A nanobody against the PhoB regulator

Our target was the DNA-binding domain of PhoB, a bacterial transcriptional regulator of the phosphate regulon.

Target sequence: MIVWGDLMINLGNYEVSIRGESIDLTLKEYELLKYLAMHRSRVFTRDDLLTAVWGYNYFGGPRTVDVHVRRLRMKIERHGVKIITTVRGVGYKFGE

Starting nanobody: QVQLQESGGGLVQPGGSLRLSCAASGSIYLITEMGWYRQTPGNQRELVATITADGTIKYADSLKGRFTISRENAENTVYLQMNSLKPEDTAIYYCKYGLFLDDGTRGTYWGQGTQVTVSS

Predicted complex (target, then binder):
């Protein structure tokens, strides 16, 4: 179980919730969120995240990461929880 | 998409046993959770037991160790072994699956229900 303010990430059943309300994520959205949350202080480049979550054999581009970050922000941050910070010129990190 | 097939219900005498099964088929990529719920007339469905992808099992507090949930992952099948059955266990039993489809979207699926009747 990962806890971040009102956000809960259940590692056993893949559930993500905010104040008890389940948030419907795709598998890759869940995996990206989990990866960032498990490495809270670290800033990852788009290529780092693409390799870590999609694998080094994935043929899509790093824009795939941007799309998933946008989707996660739309699904989660509208509930008042900041989950992902853009570090300009570098990439993304978990939290504020 | 996904279909659930429940079996194993029926009529049994007090103290008897039944084994419920529920097999899932369709475009399943990953099962996150399997469970059993039951419903009596005039009441909402209540949790009986769940098993999550990591193997964590939870039972409703009132079962007193009489029911056992298990699974067969190769066949996408969950079981409920019900022992020492009592008339109060009479209900419709529903299986529930939480899963990701092949396209990566999350889904929740329920069986149609199977009647368990314990004679008084």
């Amino acid at each position: 179980m990962i806890v971040w303010g009102d956000l809960m990430i259940n590692l056993g059943n893949y559930e993500v919730s905010i104040r008890g309300e389940s948030i419907d994520l795709t598998l890759k959205e869940y995996e990206l969120l989990k990866y960032l949350a498990m490495h809270r202080s670290r800033v990852f480049t788009r290529d780092d995240l693409l390799t870590a979550v999609w694998g080094y054999n994935y043929f899509g581009g790093p824009r795939t990461v941007d799309v998933h970050v946008r989707r996660l922000r739309m699904k989660i941050e509208r509930h008042g929880v900041k989950i992902i910070t853009t570090v300009r010129g570098v990439g993304y990190k978990f939290g504020e | 998409q996904v279909q659930l097939q429940e079996s194993g219900g029926g009529l049994v005498q007090p103290g008897g046993s039944l084994r419920l099964s529920c097999a899932a088929s369709g475009s399943i990529y990953l099962i996150t959770e399997m469970g059993w719920y039951r419903q009596t007339p005039g009441n909402q469905r209540e949790l009986v037991a769940t098993i999550t992808a990591d193997g964590t099992i939870k039972y409703a507090d009132s079962l007193k160790g009489r029911f056992t949930i298990s699974r067969e992952n190769a066949e996408n099948t969950v079981y409920l072994q019900m022992n020492s059955l009592k008339p109060e266990d009479t209900a419709i039993y529903y299986c529930k699956y939480g899963l990701f489809l092949d396209d990566g979207t999350r889904g929740t699926y329920w069986g149609q229900g199977t009647q368990v009747t314990v004679s008084s």

The site lay near the domain's N-terminus, running from a loop at Gly12 and Asn13, through a strand carrying Tyr14, to a further loop ending at Thr26 and a helix at Leu27. Numbering is sequential along each chain, with no antibody scheme.

At the start, the binder's CDR1 lay against target Asn13, Tyr14 and Leu27, its CDR2 met Gly12 and Asn13, and its CDR3 reached Tyr14, Thr26 and Leu27. Each mutant carried one binder edit, made on the best design so far and compared with it. Structures and outcomes alike were computed: a model's assessment of the interface, rather than an experiment, settled each comparison.

1. We began with E33W in CDR1, where the glutamate had hydrogen-bonded to target Asn13. The mutant came out ahead in the prediction, and the edit was carried forward. Trp33 lay against Asn13 and Glu15 and hydrogen-bonded to Glu15. Binder Thr32 gained a bond to the Asn13 backbone and Arg106 reached target Asp24, though CDR2 loosened at Gly12 and Arg106 lost its bond to the Tyr14 backbone. A broad ring with a hydrogen-bond donor probably suited this acidic neighbourhood better than another negative charge.

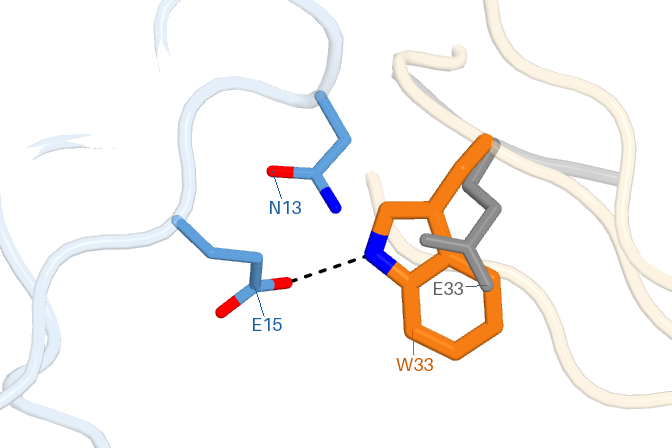
E33W beside target Asn13 and Glu15, with the old side chain gray, the new one orange and target residues blue. Dashes in these pictures mark polar contacts in a single prediction; only those that persist from model to model count as bonds in the text.

2. G98R changed a CDR3 glycine that had no lasting contact with the target. The prediction put this mutant far ahead, and it became the best design so far, with both Trp33 and Arg98. The arginine formed salt bridges with target Glu15 and Asp24, and binder Arg106 regained its bond to the Tyr14 backbone. A long, positive side chain seemed well matched to these neighbouring acids.

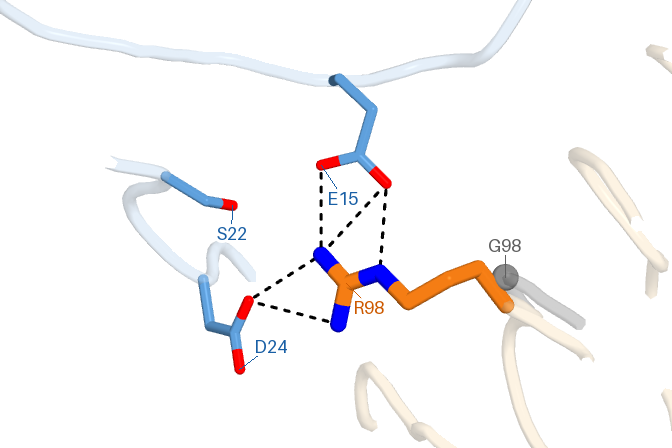
G98R with target Glu15, Ser22 and Asp24.

3. R98S replaced the arginine that bridged target Glu15 and Asp24. This mutant fell far behind in the prediction, so Arg98 stayed. Serine only grazed Glu15, binder Trp33 stopped packing against that residue, and Thr32 and Arg106 lost their bonds to the Asn13 backbone. A short, neutral side chain apparently supplied neither the reach nor the charge needed.

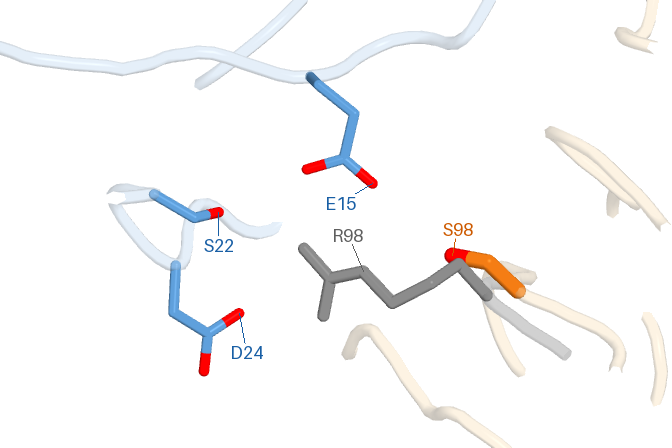
R98S with target Glu15, Ser22 and Asp24.

4. G104L altered a CDR3 glycine whose backbone hydrogen-bonded to the backbone of target Leu27. It came out far behind in the prediction and was dropped. Leucine merely brushed Thr26, the Leu27 bond passed to binder Asp103, and Arg106 left Asp24, although Thr52 gained contact with Gly12. The loop had probably shifted to accommodate a side chain.

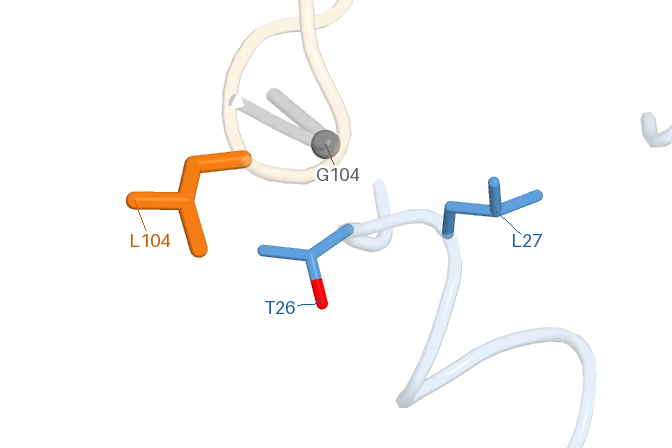
G104L with target Thr26 and Leu27.

5. Y29W changed the CDR1 tyrosine resting against target Leu27. In the prediction the mutant trailed by a wide margin, and the tyrosine was kept. Tryptophan still lay against Leu27, but binder Trp33 lost its packing with Glu15. The larger ring may have nudged CDR1, though so small a change in contacts hardly explained the size of the drop.

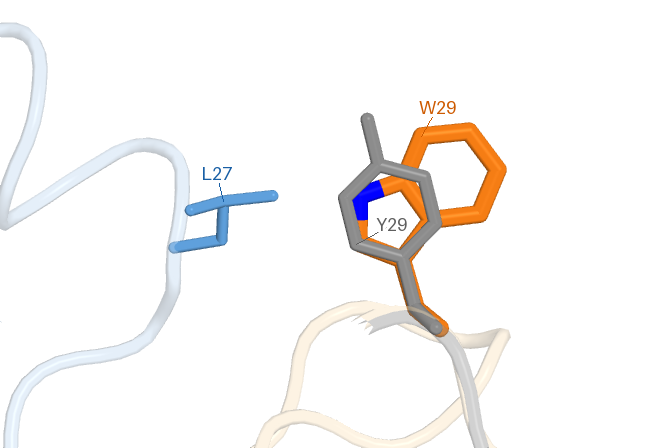
Y29W with target Leu27.

6. D54N edited a CDR2 aspartate that by now only skimmed target Gly12. The mutant came out about level in the prediction and was not adopted. Asparagine made no persistent contact, suggesting that the negative charge here had mattered little.

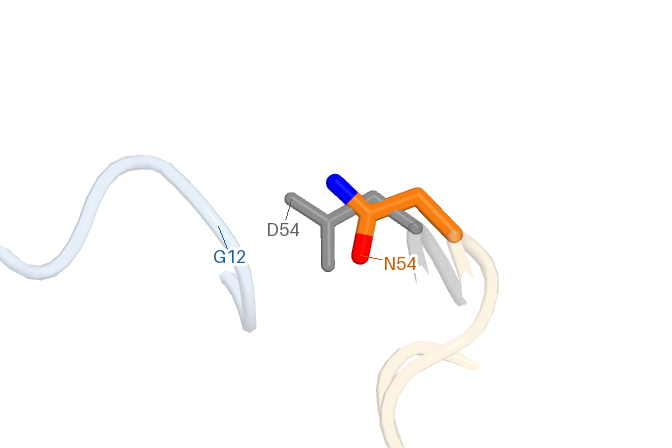
D54N with target Gly12.

7. G104I put isoleucine in place of the glycine bonded to the target's Leu27 backbone. The prediction placed it well behind, so glycine remained. Isoleucine scarcely met Thr26, and binder Asp103 again took over the Leu27 bond. Thr52 gained Gly12, but Phe100 lost target Tyr14 and Arg106 lost Asp24. The branched side chain seemed to displace the loop much as leucine had.

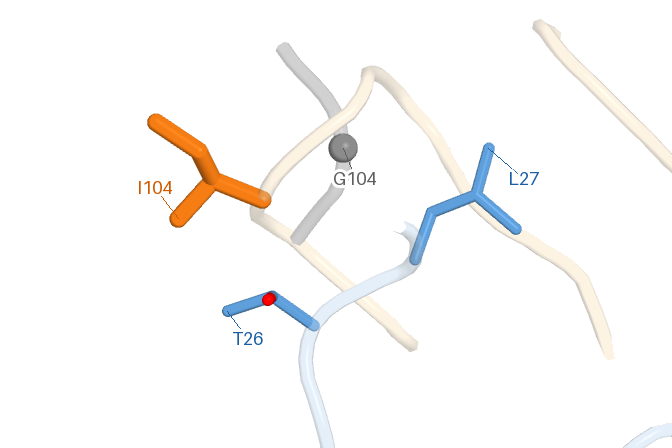
G104I with target Thr26 and Leu27.

8. Y29M swapped the tyrosine lying against target Leu27 for methionine. Neither design pulled ahead in the prediction, and Tyr29 stayed. Methionine made only glancing contact with Leu27, so close packing here looked dispensable. Perhaps a flexible chain could fit where the bulkier tryptophan could not.

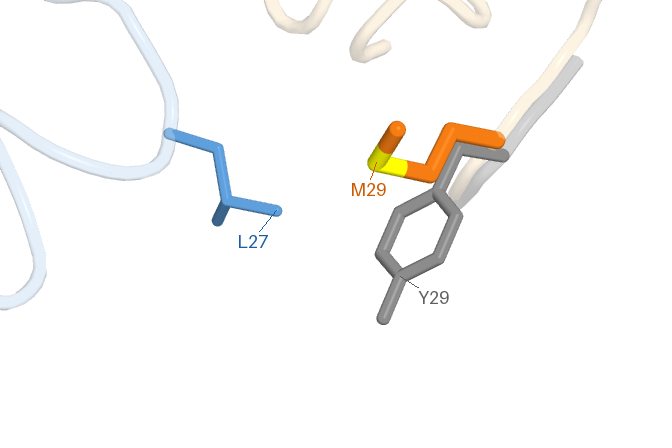
Y29M with target Leu27.

9. F100Y added a hydroxyl to the CDR3 ring that sat against target Tyr14, Thr26 and Leu27. The result was roughly a tie in the prediction, leaving Phe100 in place. Tyrosine kept the same partners, while binder Arg106 lost its bond to the Tyr14 backbone. The shared aromatic ring probably did the work, with no evident benefit from the hydroxyl.

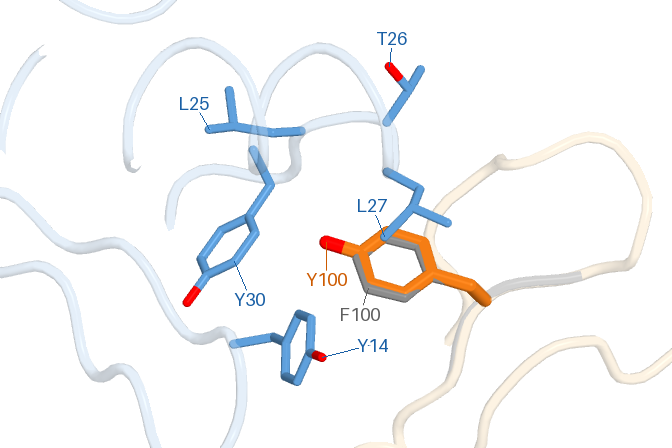
F100Y with target Tyr14, Leu25, Thr26, Leu27 and Tyr30.

10. D102R reversed the charge of a CDR3 aspartate that had no regular partner on the target. The mutant finished about even in the prediction and was not kept. Arginine found no partner either, and binder Thr32 lost its packing against Asn13. Extra positive charge evidently offered little when it reached no target acid.

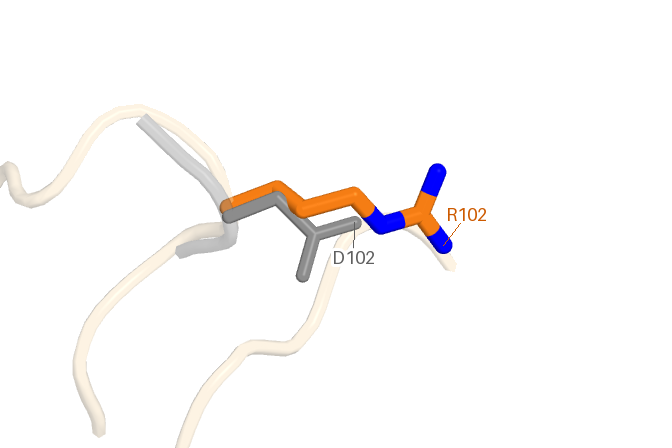
D102R, with no target residue close enough to be drawn.

11. L30F replaced the CDR1 leucine in contact with target Tyr14. The prediction barely separated the two designs, so leucine was retained. Phenylalanine also rested on Tyr14, suggesting that either hydrophobic side chain could serve and that aromatic character added little.

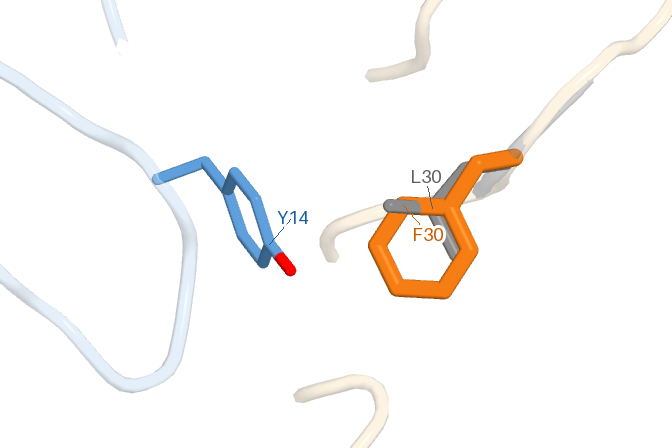
L30F with target Tyr14.

12. T32W changed a CDR1 threonine that nestled against target Asn13 and Tyr14 and hydrogen-bonded to the Asn13 backbone. This mutant landed far behind in the prediction and was set aside. Trp32 touched Asn13, Tyr14 and Glu15, and binder Arg106 gained a bond to the Leu25 backbone. But the threonine's hydrogen bond was gone, and binder Trp33 lost its hold on Asn13 and Glu15. The new ring probably crowded out its neighbour.

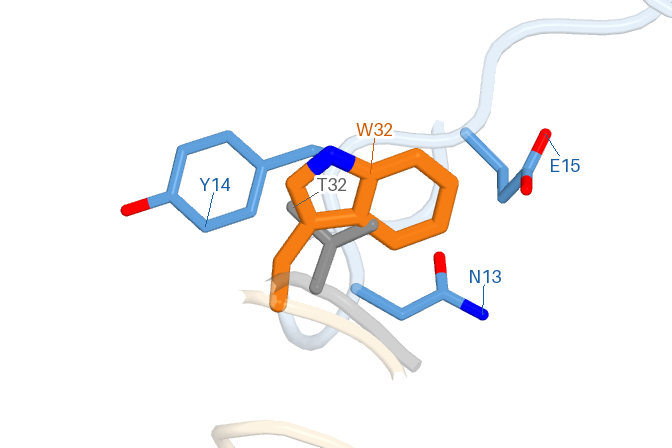
T32W with target Asn13, Tyr14 and Glu15.

13. G104E introduced an acid at the glycine that paired with the target's Leu27 backbone. It came out a long way behind in the prediction, and Gly104 stayed. Glutamate hardly reached Thr26, binder Asp103 moved in to bond and pack with Leu27, and Thr52 met Gly12. Since charged and hydrophobic replacements produced a similar shift, losing glycine itself looked like the cause.

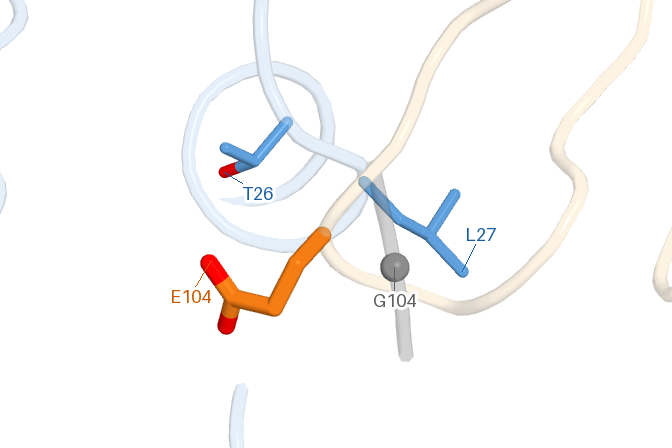
G104E with target Thr26 and Leu27.

14. D54H placed histidine at the CDR2 aspartate that lightly touched target Gly12. The mutant ran level in the prediction, and the aspartate remained. Histidine did settle against Gly12, but with asparagine also making little difference, this position appeared peripheral.

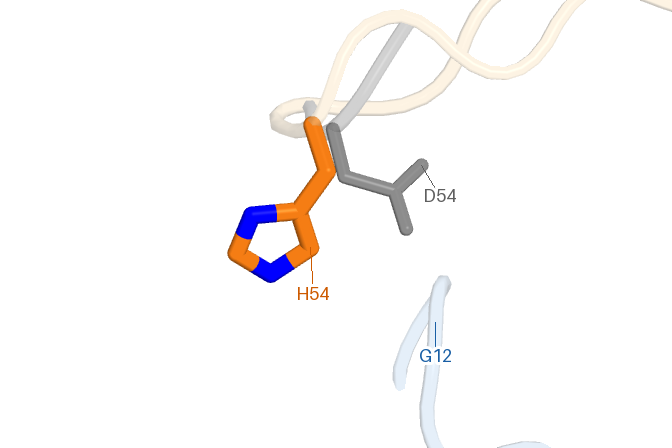
D54H with target Gly12.

15. R98K substituted lysine for the arginine paired with target Glu15 and Asp24. The prediction left this mutant far behind, so arginine was kept. Lysine held the salt bridge to Glu15 but missed Asp24. Binder Trp33 lost its contacts with Asn13 and Glu15, while Asp54 regained a backbone bond to Gly12. Charge alone seemed insufficient: arginine's broad, forked tip could probably span both acids and help keep Trp33 seated.

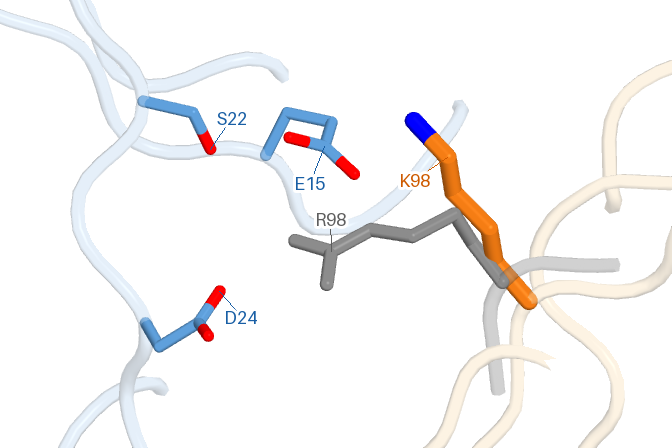
R98K with target Glu15, Ser22 and Asp24.

16. G104P put proline at the glycine hydrogen-bonded to target Leu27. The mutant ended far behind in the prediction and was discarded. Proline only grazed Thr26, binder Asp103 bonded to the Leu27 backbone instead, and Thr52 touched Gly12. Meanwhile Thr32 lost packing with Asn13, Phe100 with Tyr14, and Arg106 with Asp24. Proline is rigid and lacks a backbone NH, but the pattern across all replacements suggested a general need for glycine's small size or backbone freedom.

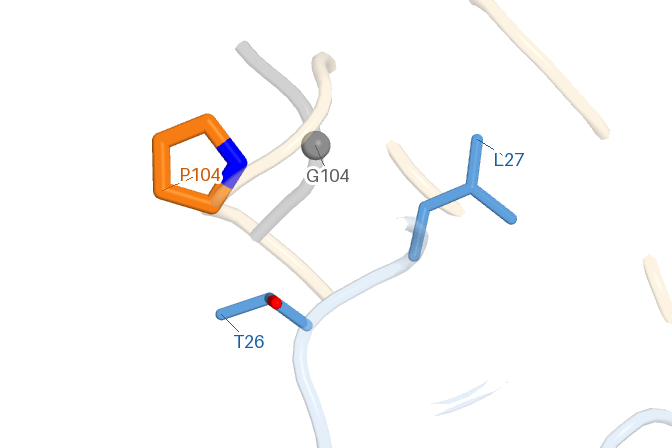
G104P with target Thr26 and Leu27.

The best design overall was mutant 2, carrying E33W and G98R. It came out far ahead of the starting nanobody in the prediction, and its interface was modelled with confidence.

Final sequence: QVQLQESGGGLVQPGGSLRLSCAASGSIYLITWMGWYRQTPGNQRELVATITADGTIKYADSLKGRFTISRENAENTVYLQMNSLKPEDTAIYYCKYRLFLDDGTRGTYWGQGTQVTVSS

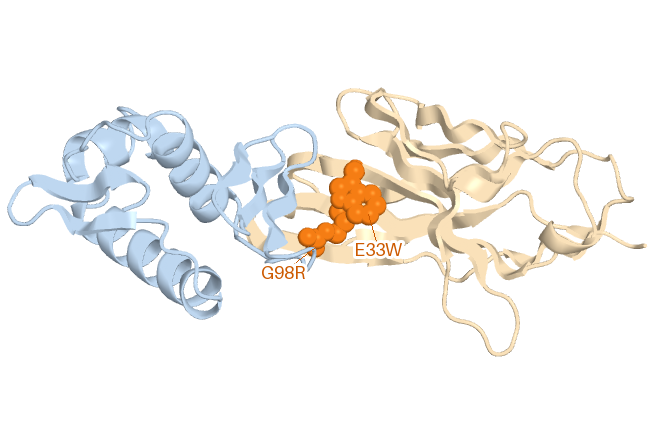
The whole final complex, with the target pale blue, the binder pale orange and the side chains that differ from the start as orange spheres.

So what did this target want from a binder? The predictions favored arginine at binder position 98, bridging target Glu15 and Asp24, and tryptophan at 33, covering Asn13 and hydrogen-bonding to Glu15. They favored keeping the small, polar Thr32 against Asn13 and Tyr14, and Gly104 for its backbone bond to Leu27. Binder Arg106, never itself edited, also engaged Glu15, Asp24 and the backbone of Asn13 and Tyr14, while the unedited Thr52 rested on Asn13.

Around target Tyr14 and Leu27, the predictions accepted several largely hydrophobic side chains: phenylalanine or tyrosine at binder position 100, leucine or phenylalanine at 30, and tyrosine or methionine at 29. Positions 54 and 102 were indifferent to the edits tried. The changes to avoid, on these predictions, were serine or even lysine at 98, tryptophan at 29 or 32, and any of the tested replacements for glycine at 104.